Student: The target is the YjbR protein from Pseudomonadota: MTQSASDKAFERIWNVASGLELPELVQSTTHGTPSLKVKASFIGRLKDADTFAIHCPLEEKPLLMESAPEIYFETDHYKGWPYILMRLGRISDAELGHRIKLAWHVKAPAKLRKAVEAKP

The starting nanobody, numbered sequentially along its chain, is: EVQLVESGGGLVQAGGSLRLFCAASGFTVSSYLMAWLRQAPGKRREWVALIYENGRTYYAKSVKDRFTISRDNAKNTVSLQMNSLKPEDTAIYFCAKGDPEGPDGSYSWGQGTQVTVSS

Modelled complex:
Amino acid sequence: MTQSASDKAFERIWNVASGLELPELVQSTTHGTPSLKVKASFIGRLKDADTFAIHCPLEEKPLLMESAPEIYFETDHYKGWPYILMRLGRISDAELGHRIKLAWHVKAPAKLRKAVEAKP
Amino acid sequence: EVQLVESGGGLVQAGGSLRLFCAASGFTVSSYLMAWLRQAPGKRREWVALIYENGRTYYAKSVKDRFTISRDNAKNTVSLQMNSLKPEDTAIYFCAKGDPEGPDGSYSWGQGTQVTVSS
């Protein structure tokens, strides 16, 4: 069976995400595209083989796009909303994992987030 | 069946206050990212305030410390308290429901409510 470029891209994303050991971080499908969620809450989704859309606080977006425009960008649809686009061919696994963890932390229910923070 | 109905707009003098309400039906407001956005004539729609499912709030720099977004889960409403209003705040204000499936899904918007701030 031939694995598409998009399947390979999301396989990388999931390998990074699952290695973070974040409770209730799950893979899902959104309108036929692979996505990440914490329980039912959206974190991010694959747009195409090289583009991953992910939750990002509005105040952070201009900083990311200014400091690393080769990785981070937005289209008009995303302006004013807390999501940013990432070029998968330019982002390292370490930075990808960092962004997934940050998005998880913002989107996770308070009880779940506090349980993680309380772990010895 | 998702519906968002904004109300509370009107004419107010600069320095005054106004409280907007967004009545939601067809979904539970606490389960979604909810937002207030605004659009002045001839300008792009811009975000004003966000409230996340977990209750965290964020504000545009131009309204920070003057506007407060809040949510009443029992009434299934979102509101925007606007203080120290300026003529630059004149716009149609929209309540928006984020899509739990991400930014490329369908956002839901109300019809908007007009806020006019006279100098």
């Amino acid at each position: 069976m031939t694995q598409s470029a998009s399947d390979k891209a999301f396989e990388r994303i999931w390998n990074v995400a699952s290695g973070l050991e974040l409770p209730e971080l799950v893979q899902s499908t959104t309108h036929g595209t692979p996505s990440l969620k914490v329980k039912a809450s959206f974190i991010g989704r694959l747009k195409d083989a090289d583009t991953f859309a992910i939750h990002c606080p509005l105040e952070e977006k201009p900083l990311l796009m200014e400091s690393a425009p080769e990785i981070y960008f937005e289209t008009d649809h995303y302006k004013g909303w807390p999501y940013i686009l990432m070029r998968l061919g330019r982002i390292s696994d370490a930075e990808l994992g960092h962004r997934i963890k940050l998005a998880w932390h913002v989107k996770a229910p308070a009880k779940l987030r506090k349980a993680v923070e309380a772990k010895p | 069946e998702v519906q968002l109905v904004e109300s509370g707009g009107g004419l107010v003098q600069a320095g005054g206050s106004l409280r907007l309400f967004c009545a939601a039906s067809g979904f539970t407001v606490s389960s979604y990212l909810m937002a207030w956005l605004r659009q002045a004539p001839g300008k792009r729609r811009e975000w004003v305030a966000l409230i996340y499912e977990n209750g965290r709030t964020y504000y545009a720099k131009s309204v920070k410390d003057r506007f407060t977004i809040s949510r009443d889960n029992a009434k299934n409403t979102v509101s925007l308290q606007m203080n120290s209003l300026k003529p630059e705040d004149t716009a149609i204000y929209f309540c928006a429901k984020g899509d739990p499936e991400g930014p490329d899904g369908s956002y839901s918007w109300g019809q908007g409510t007009q806020v006019t701030v006279s100098s």

Tutor: Every structure and outcome here comes from computational prediction of the interface, not from measurement.

Student: Does lysine in place of the binder's Tyr107 strengthen or weaken the complex?

Tutor: It is predicted to do neither. This CDR3 tyrosine rests against the target's His77 and Trp81, while lysine finds no lasting partner. Gains elsewhere, including a salt bridge from binder Glu101 to target Arg45, may compensate. The starting design remains our baseline.

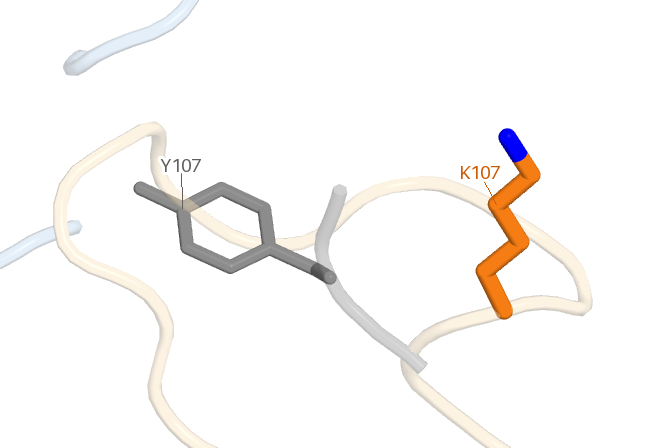
Lysine (orange) in place of Tyr107 (gray), with the old binder laid onto the new pose and no target residue (blue in other close-ups) near enough to draw. Each close-up shows one of several predicted models, with close polar atoms joined by dashes; the description keeps to bonds found in a majority of the models.

Student: With glutamate in place of Asp104, would the complex be more or less stable?

Tutor: About equally stable, by prediction. The CDR3 aspartate forms a salt bridge with target Arg45, whereas the longer glutamate only grazes that area. That bridge seems dispensable, though we keep aspartate.

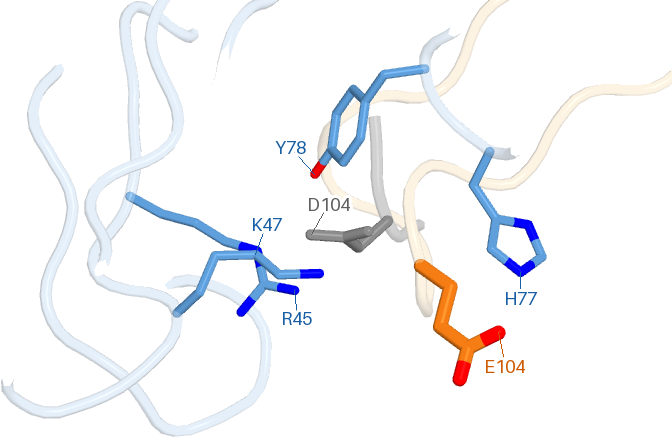
Glutamate in place of Asp104, with target Arg45, Lys47, His77 and Tyr78.

Student: Would histidine in place of Tyr107 hurt how the binder sticks?

Tutor: No, it's predicted to help. Histidine preserves the ring packing against target His77 and Trp81 and adds hydrogen bonds to His77, including its backbone. Binder Asp99 and Asp104 also gain contacts with His77. A compact polar ring appears to suit this spot, and this mutant becomes the baseline.

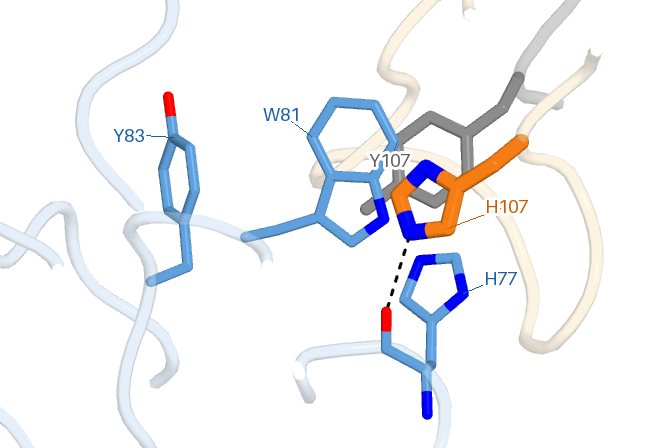
Histidine in place of Tyr107, with target His77, Trp81 and Tyr83.

Student: Does asparagine in place of Pro100 strengthen or weaken the complex?

Tutor: It weakens it in the prediction. This CDR3 proline lies against target Phe42 and Tyr83. With asparagine, the Tyr83 packing gives way to a backbone hydrogen bond, and binder Asp99 and Glu101 lose backbone bonds to the target. A polar amide probably suits this aromatic patch poorly.

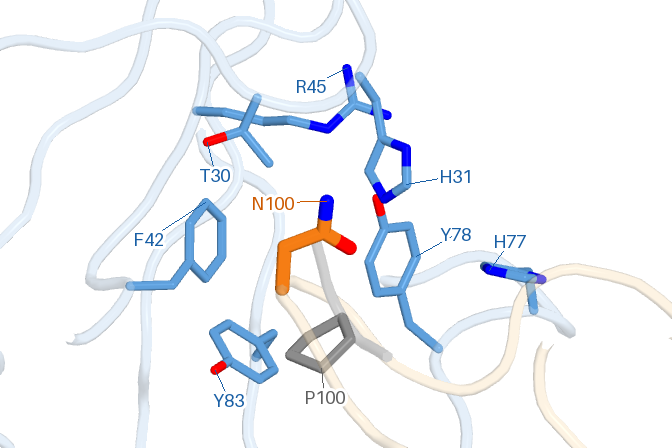
Asparagine in place of Pro100, with target Phe42, Arg45, His77 and Tyr83.

Student: Would tryptophan in place of Glu53 make the complex more or less stable?

Tutor: Far less stable, as modelled. The CDR2 glutamate pairs with the positive charge of target Lys107, a salt bridge that bulky, neutral tryptophan cannot form. That may be the cause, but the mutant's placement is too uncertain to tell.

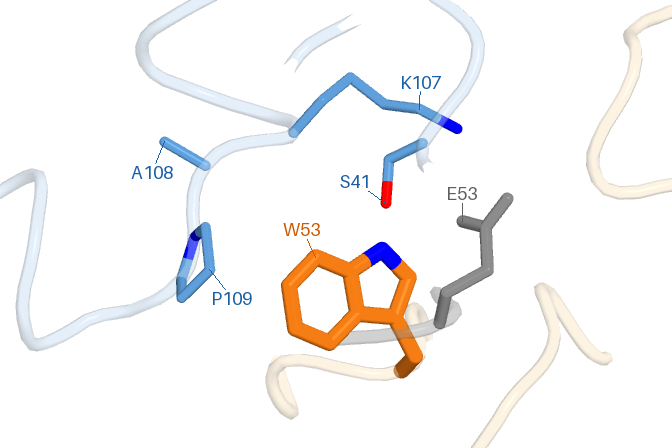
Tryptophan in place of Glu53, with target Ser41, Lys107, Ala108 and Pro109.

Student: Would tyrosine in place of Leu33 hurt binding?

Tutor: Yes, it's predicted to hurt badly. This CDR1 leucine touches target Trp81 and Pro82, and tyrosine reaches Tyr83 as well. However, binder Ala35, Asp99 and Pro100 each lose a contact while Pro103 gains others, suggesting that the larger ring displaces its neighbours.

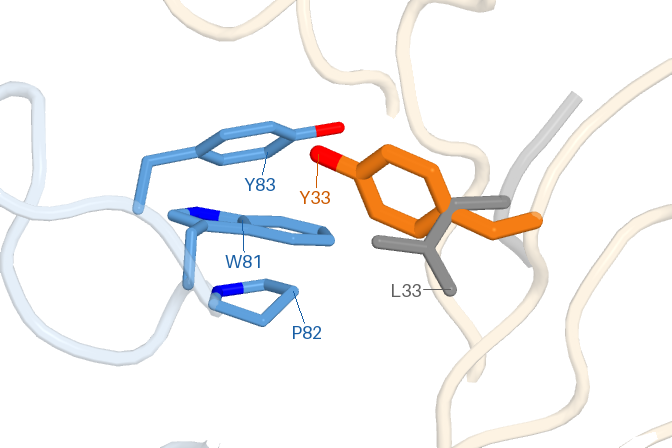
Tyrosine in place of Leu33, with target Trp81, Pro82 and Tyr83.

Student: Does glutamate in place of Tyr52 strengthen or weaken the complex?

Tutor: Neither, by prediction. The CDR2 tyrosine lies against target His55, Val106 and Lys107 and hydrogen-bonds to His55. Glutamate keeps a bond to His55 and swaps the packing for a salt bridge to Lys107, apparently an even trade. Tyrosine stays.

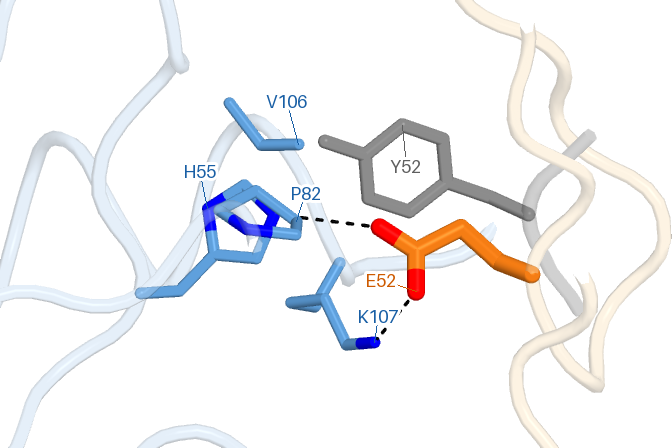
Glutamate in place of Tyr52, with target His55, Pro82, Val106 and Lys107.

Student: If phenylalanine went in place of Pro100, would the complex be more or less stable?

Tutor: More stable, as computed. Phenylalanine retains proline's contacts with target Phe42 and Tyr83 and extends to Tyr78 and Trp81. Its nonpolar ring probably fills this aromatic cluster more fully. The mutation joins His107 in the baseline.

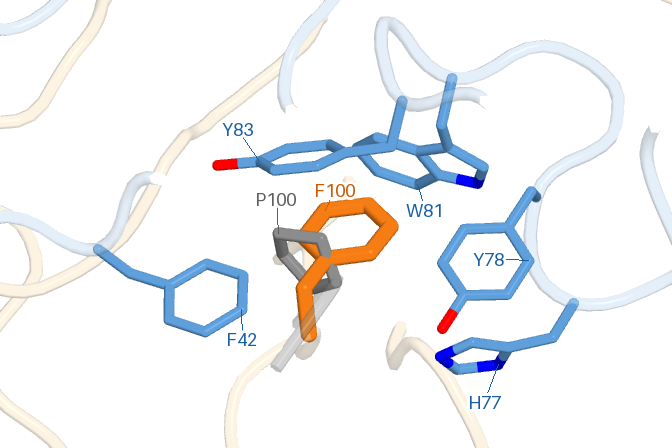
Phenylalanine in place of Pro100, with target Phe42, Tyr78, Trp81 and Tyr83.

Student: Would tyrosine in place of Phe100 hurt how it sticks?

Tutor: Yes, it's expected to hurt. Tyrosine touches the same four aromatic residues and adds a backbone hydrogen bond to target Arg45, so the contacts don't explain the loss. Its hydroxyl may be costly to bury.

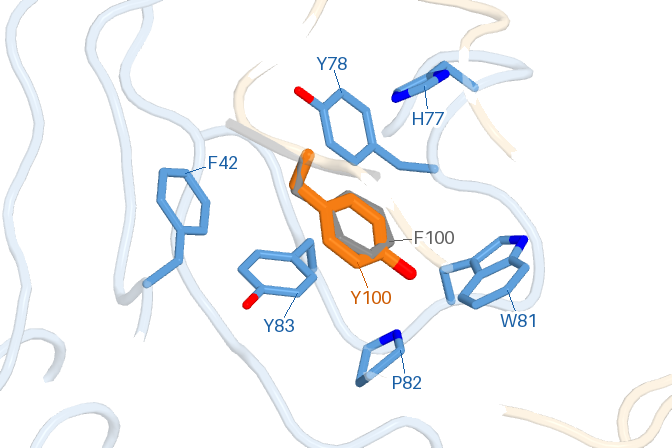
Tyrosine in place of Phe100, with target Phe42, Tyr78, Trp81 and Tyr83.

Student: Does alanine in place of Phe100 strengthen or weaken the complex?

Tutor: It greatly weakens the modelled complex. A methyl group only brushes target Tyr78 and Tyr83, presumably leaving the ring's space unfilled. Binder Glu101 also loses its salt bridge to target Lys37, and binder Gly102 its backbone bond to target Arg45.

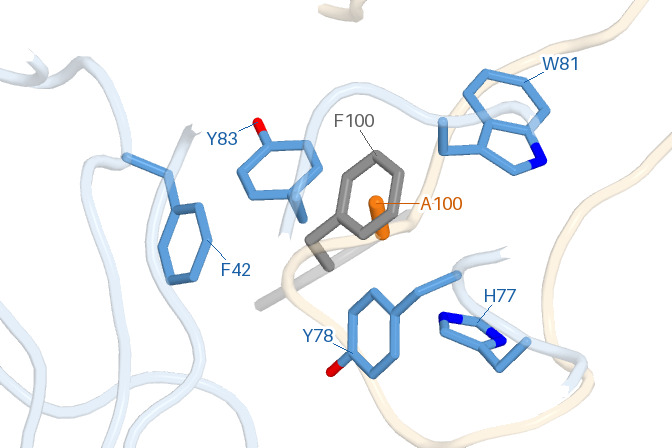
Alanine in place of Phe100, with target Phe42, Tyr78, Trp81 and Tyr83.

Student: With arginine in place of Pro103, is the complex more or less stable?

Tutor: It is predicted to be about equally stable. At this CDR3 position proline hardly reaches target Arg45, and arginine merely skims Arg45 and His77. Neither seems to contribute much, and the baseline stands.

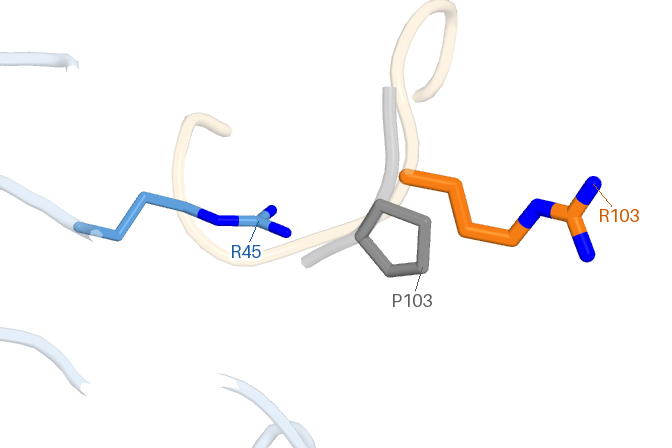
Arginine in place of Pro103, with target Arg45.

Student: Would threonine in place of Tyr52 hurt binding?

Tutor: Yes, severely, according to the prediction. No reliable arrangement emerges for this mutant. Threonine may be too short to reach target His55 as tyrosine and glutamate do, and it offers neither a broad ring nor a charge for target Lys107.

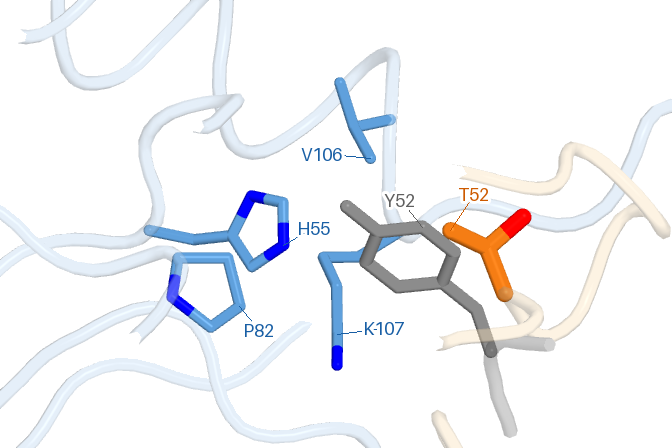
Threonine in place of Tyr52, with target His55, Pro82, Val106 and Lys107.

Student: Does glutamate in place of Phe100 strengthen or weaken the complex?

Tutor: The computed complex is much weaker. Packing against four aromatic residues dwindles to a faint touch on target Phe42, and binder Asp99 and Gly102 lose backbone bonds to the target. A carboxylate prefers water and is probably unwelcome among those rings.

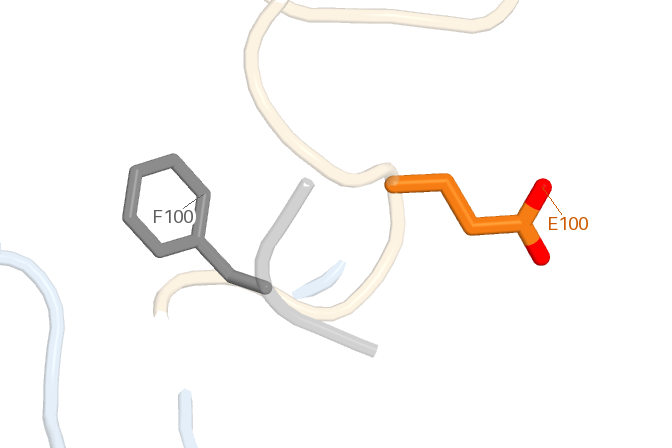
Glutamate in place of Phe100, with the old binder laid onto the new pose and no target residue near enough to draw.

Student: Would tryptophan in place of Tyr58 leave the complex more or less stable?

Tutor: More stable, by prediction. The CDR2 tyrosine only grazes target Val106, whereas tryptophan settles against target Leu58 and Glu59 and hydrogen-bonds to Glu59. Its wider ring and NH donor seem suited to that mixed surface. Binder Trp47 meanwhile shifts from target Leu58 to Gly80 and Trp81. This is the new baseline.

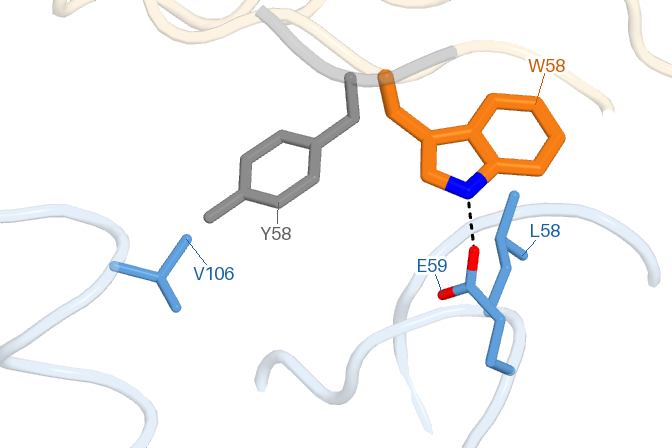
Tryptophan in place of Tyr58, with target Leu58, Glu59 and Val106.

Student: Would threonine in place of Leu50 hurt how the binder sticks?

Tutor: Yes, it's predicted to hurt a great deal. This CDR2 leucine sits against target Pro82, while the smaller, more polar threonine holds no consistent contact. Binder Trp58 also loses its packing, and binder Trp47 leaves target Trp81, so leucine may support both rings.

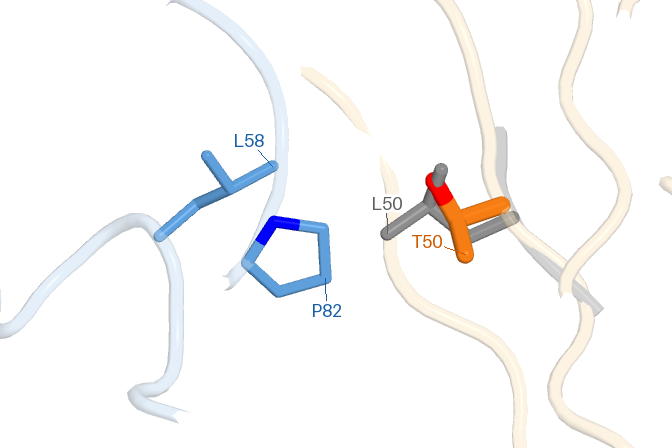
Threonine in place of Leu50, with target Leu58 and Pro82.

Student: Does leucine in place of Ser106 strengthen or weaken the complex?

Tutor: It is expected to weaken it sharply. The CDR3 serine scarcely meets target His77, and the mutant cannot be placed with confidence, so the contacts give no explanation. Perhaps the loop needs a small or polar residue here.

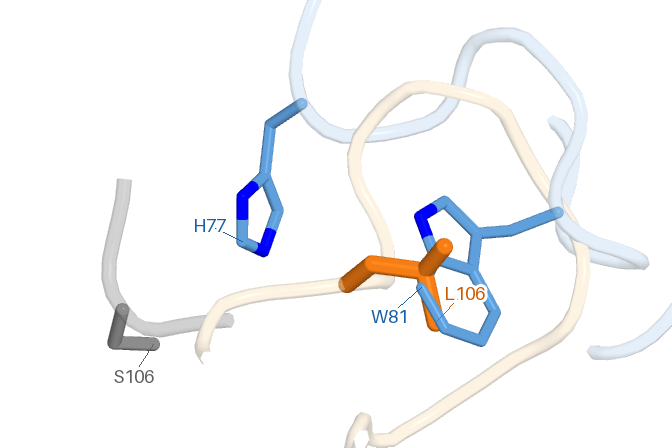
Leucine in place of Ser106, laid onto the earlier design's pose, with target His77 and Trp81.

Student: With phenylalanine in place of Lys97, would the complex be more or less stable?

Tutor: Much less stable, as modelled. Both side chains only brush target Trp81, but binder Asp99 and His107 each lose a hydrogen bond to target His77. The lysine may act indirectly, shaping CDR3 from its base.

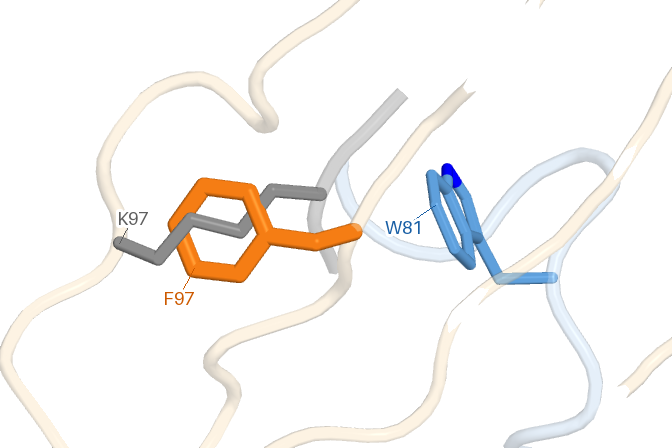
Phenylalanine in place of Lys97, with target Trp81.

Student: Now that the binder carries Trp58, would tyrosine in place of Phe100 hurt?

Tutor: Yes, and the predicted loss is large. Tyrosine gains a hydrogen bond to target Lys107 and a backbone bond to target Tyr78, but gives up packing against Trp81. Since it also does worse when that packing survives, the hydroxyl itself may be the problem.

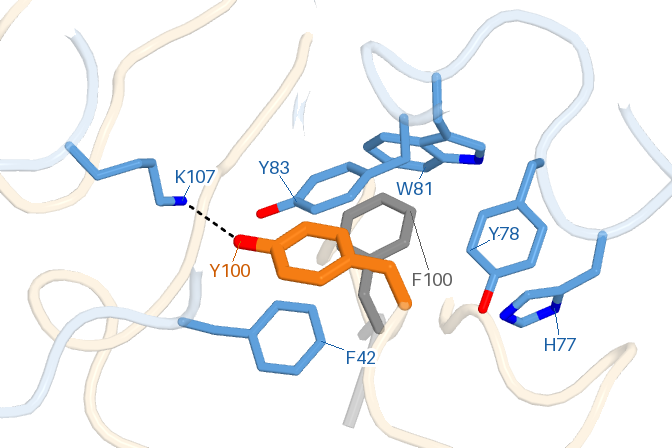
Tyrosine in place of Phe100, with target Phe42, Tyr78, Trp81, Tyr83 and Lys107.

Student: Which design is best overall?

Tutor: The one with tryptophan in place of Tyr58, phenylalanine in place of Pro100 and histidine in place of Tyr107. It is predicted to bind far better than the starting design, with a confidently modelled interface: EVQLVESGGGLVQAGGSLRLFCAASGFTVSSYLMAWLRQAPGKRREWVALIYENGRTWYAKSVKDRFTISRDNAKNTVSLQMNSLKPEDTAIYFCAKGDFEGPDGSHSWGQGTQVTVSS

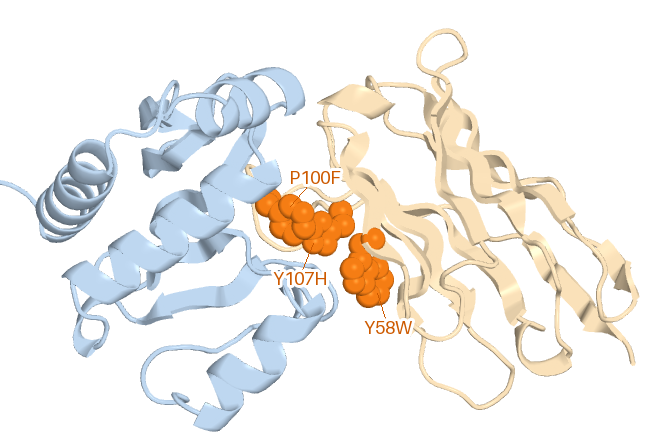
The whole final complex, with the target pale blue, the binder pale orange and the side chains that differ from the start as orange spheres.

Student: So what does this target want from a binder?

Tutor: The predictions favor close packing around the target's Trp81 and Pro82, supplied by binder Leu33, Ala35, Trp47, Leu50, Ala96 and Trp109. At binder position 100 they favor a nonpolar aromatic ring for the target's Phe42, Tyr78, Trp81 and Tyr83. Rings that both pack and hydrogen-bond do well at two other binder positions: histidine at 107, against target His77, and tryptophan at 58, against target Leu58 and Glu59.

They also favor keeping binder Glu53 opposite target Lys107, and having a side chain at 52 that reaches target His55, either tyrosine or glutamate. Binder Glu101 pairs with target Lys37, though no mutant tests it directly. Binder positions 103 and 104 each tolerate the one change tried.

In the binder, the predictions argue against small, polar or charged residues at 100, including tyrosine, and against threonine at 50 or 52. They also disfavor the bulkier replacements tried at 33, 53, 97 and 106, even though the last two positions hardly contact the target.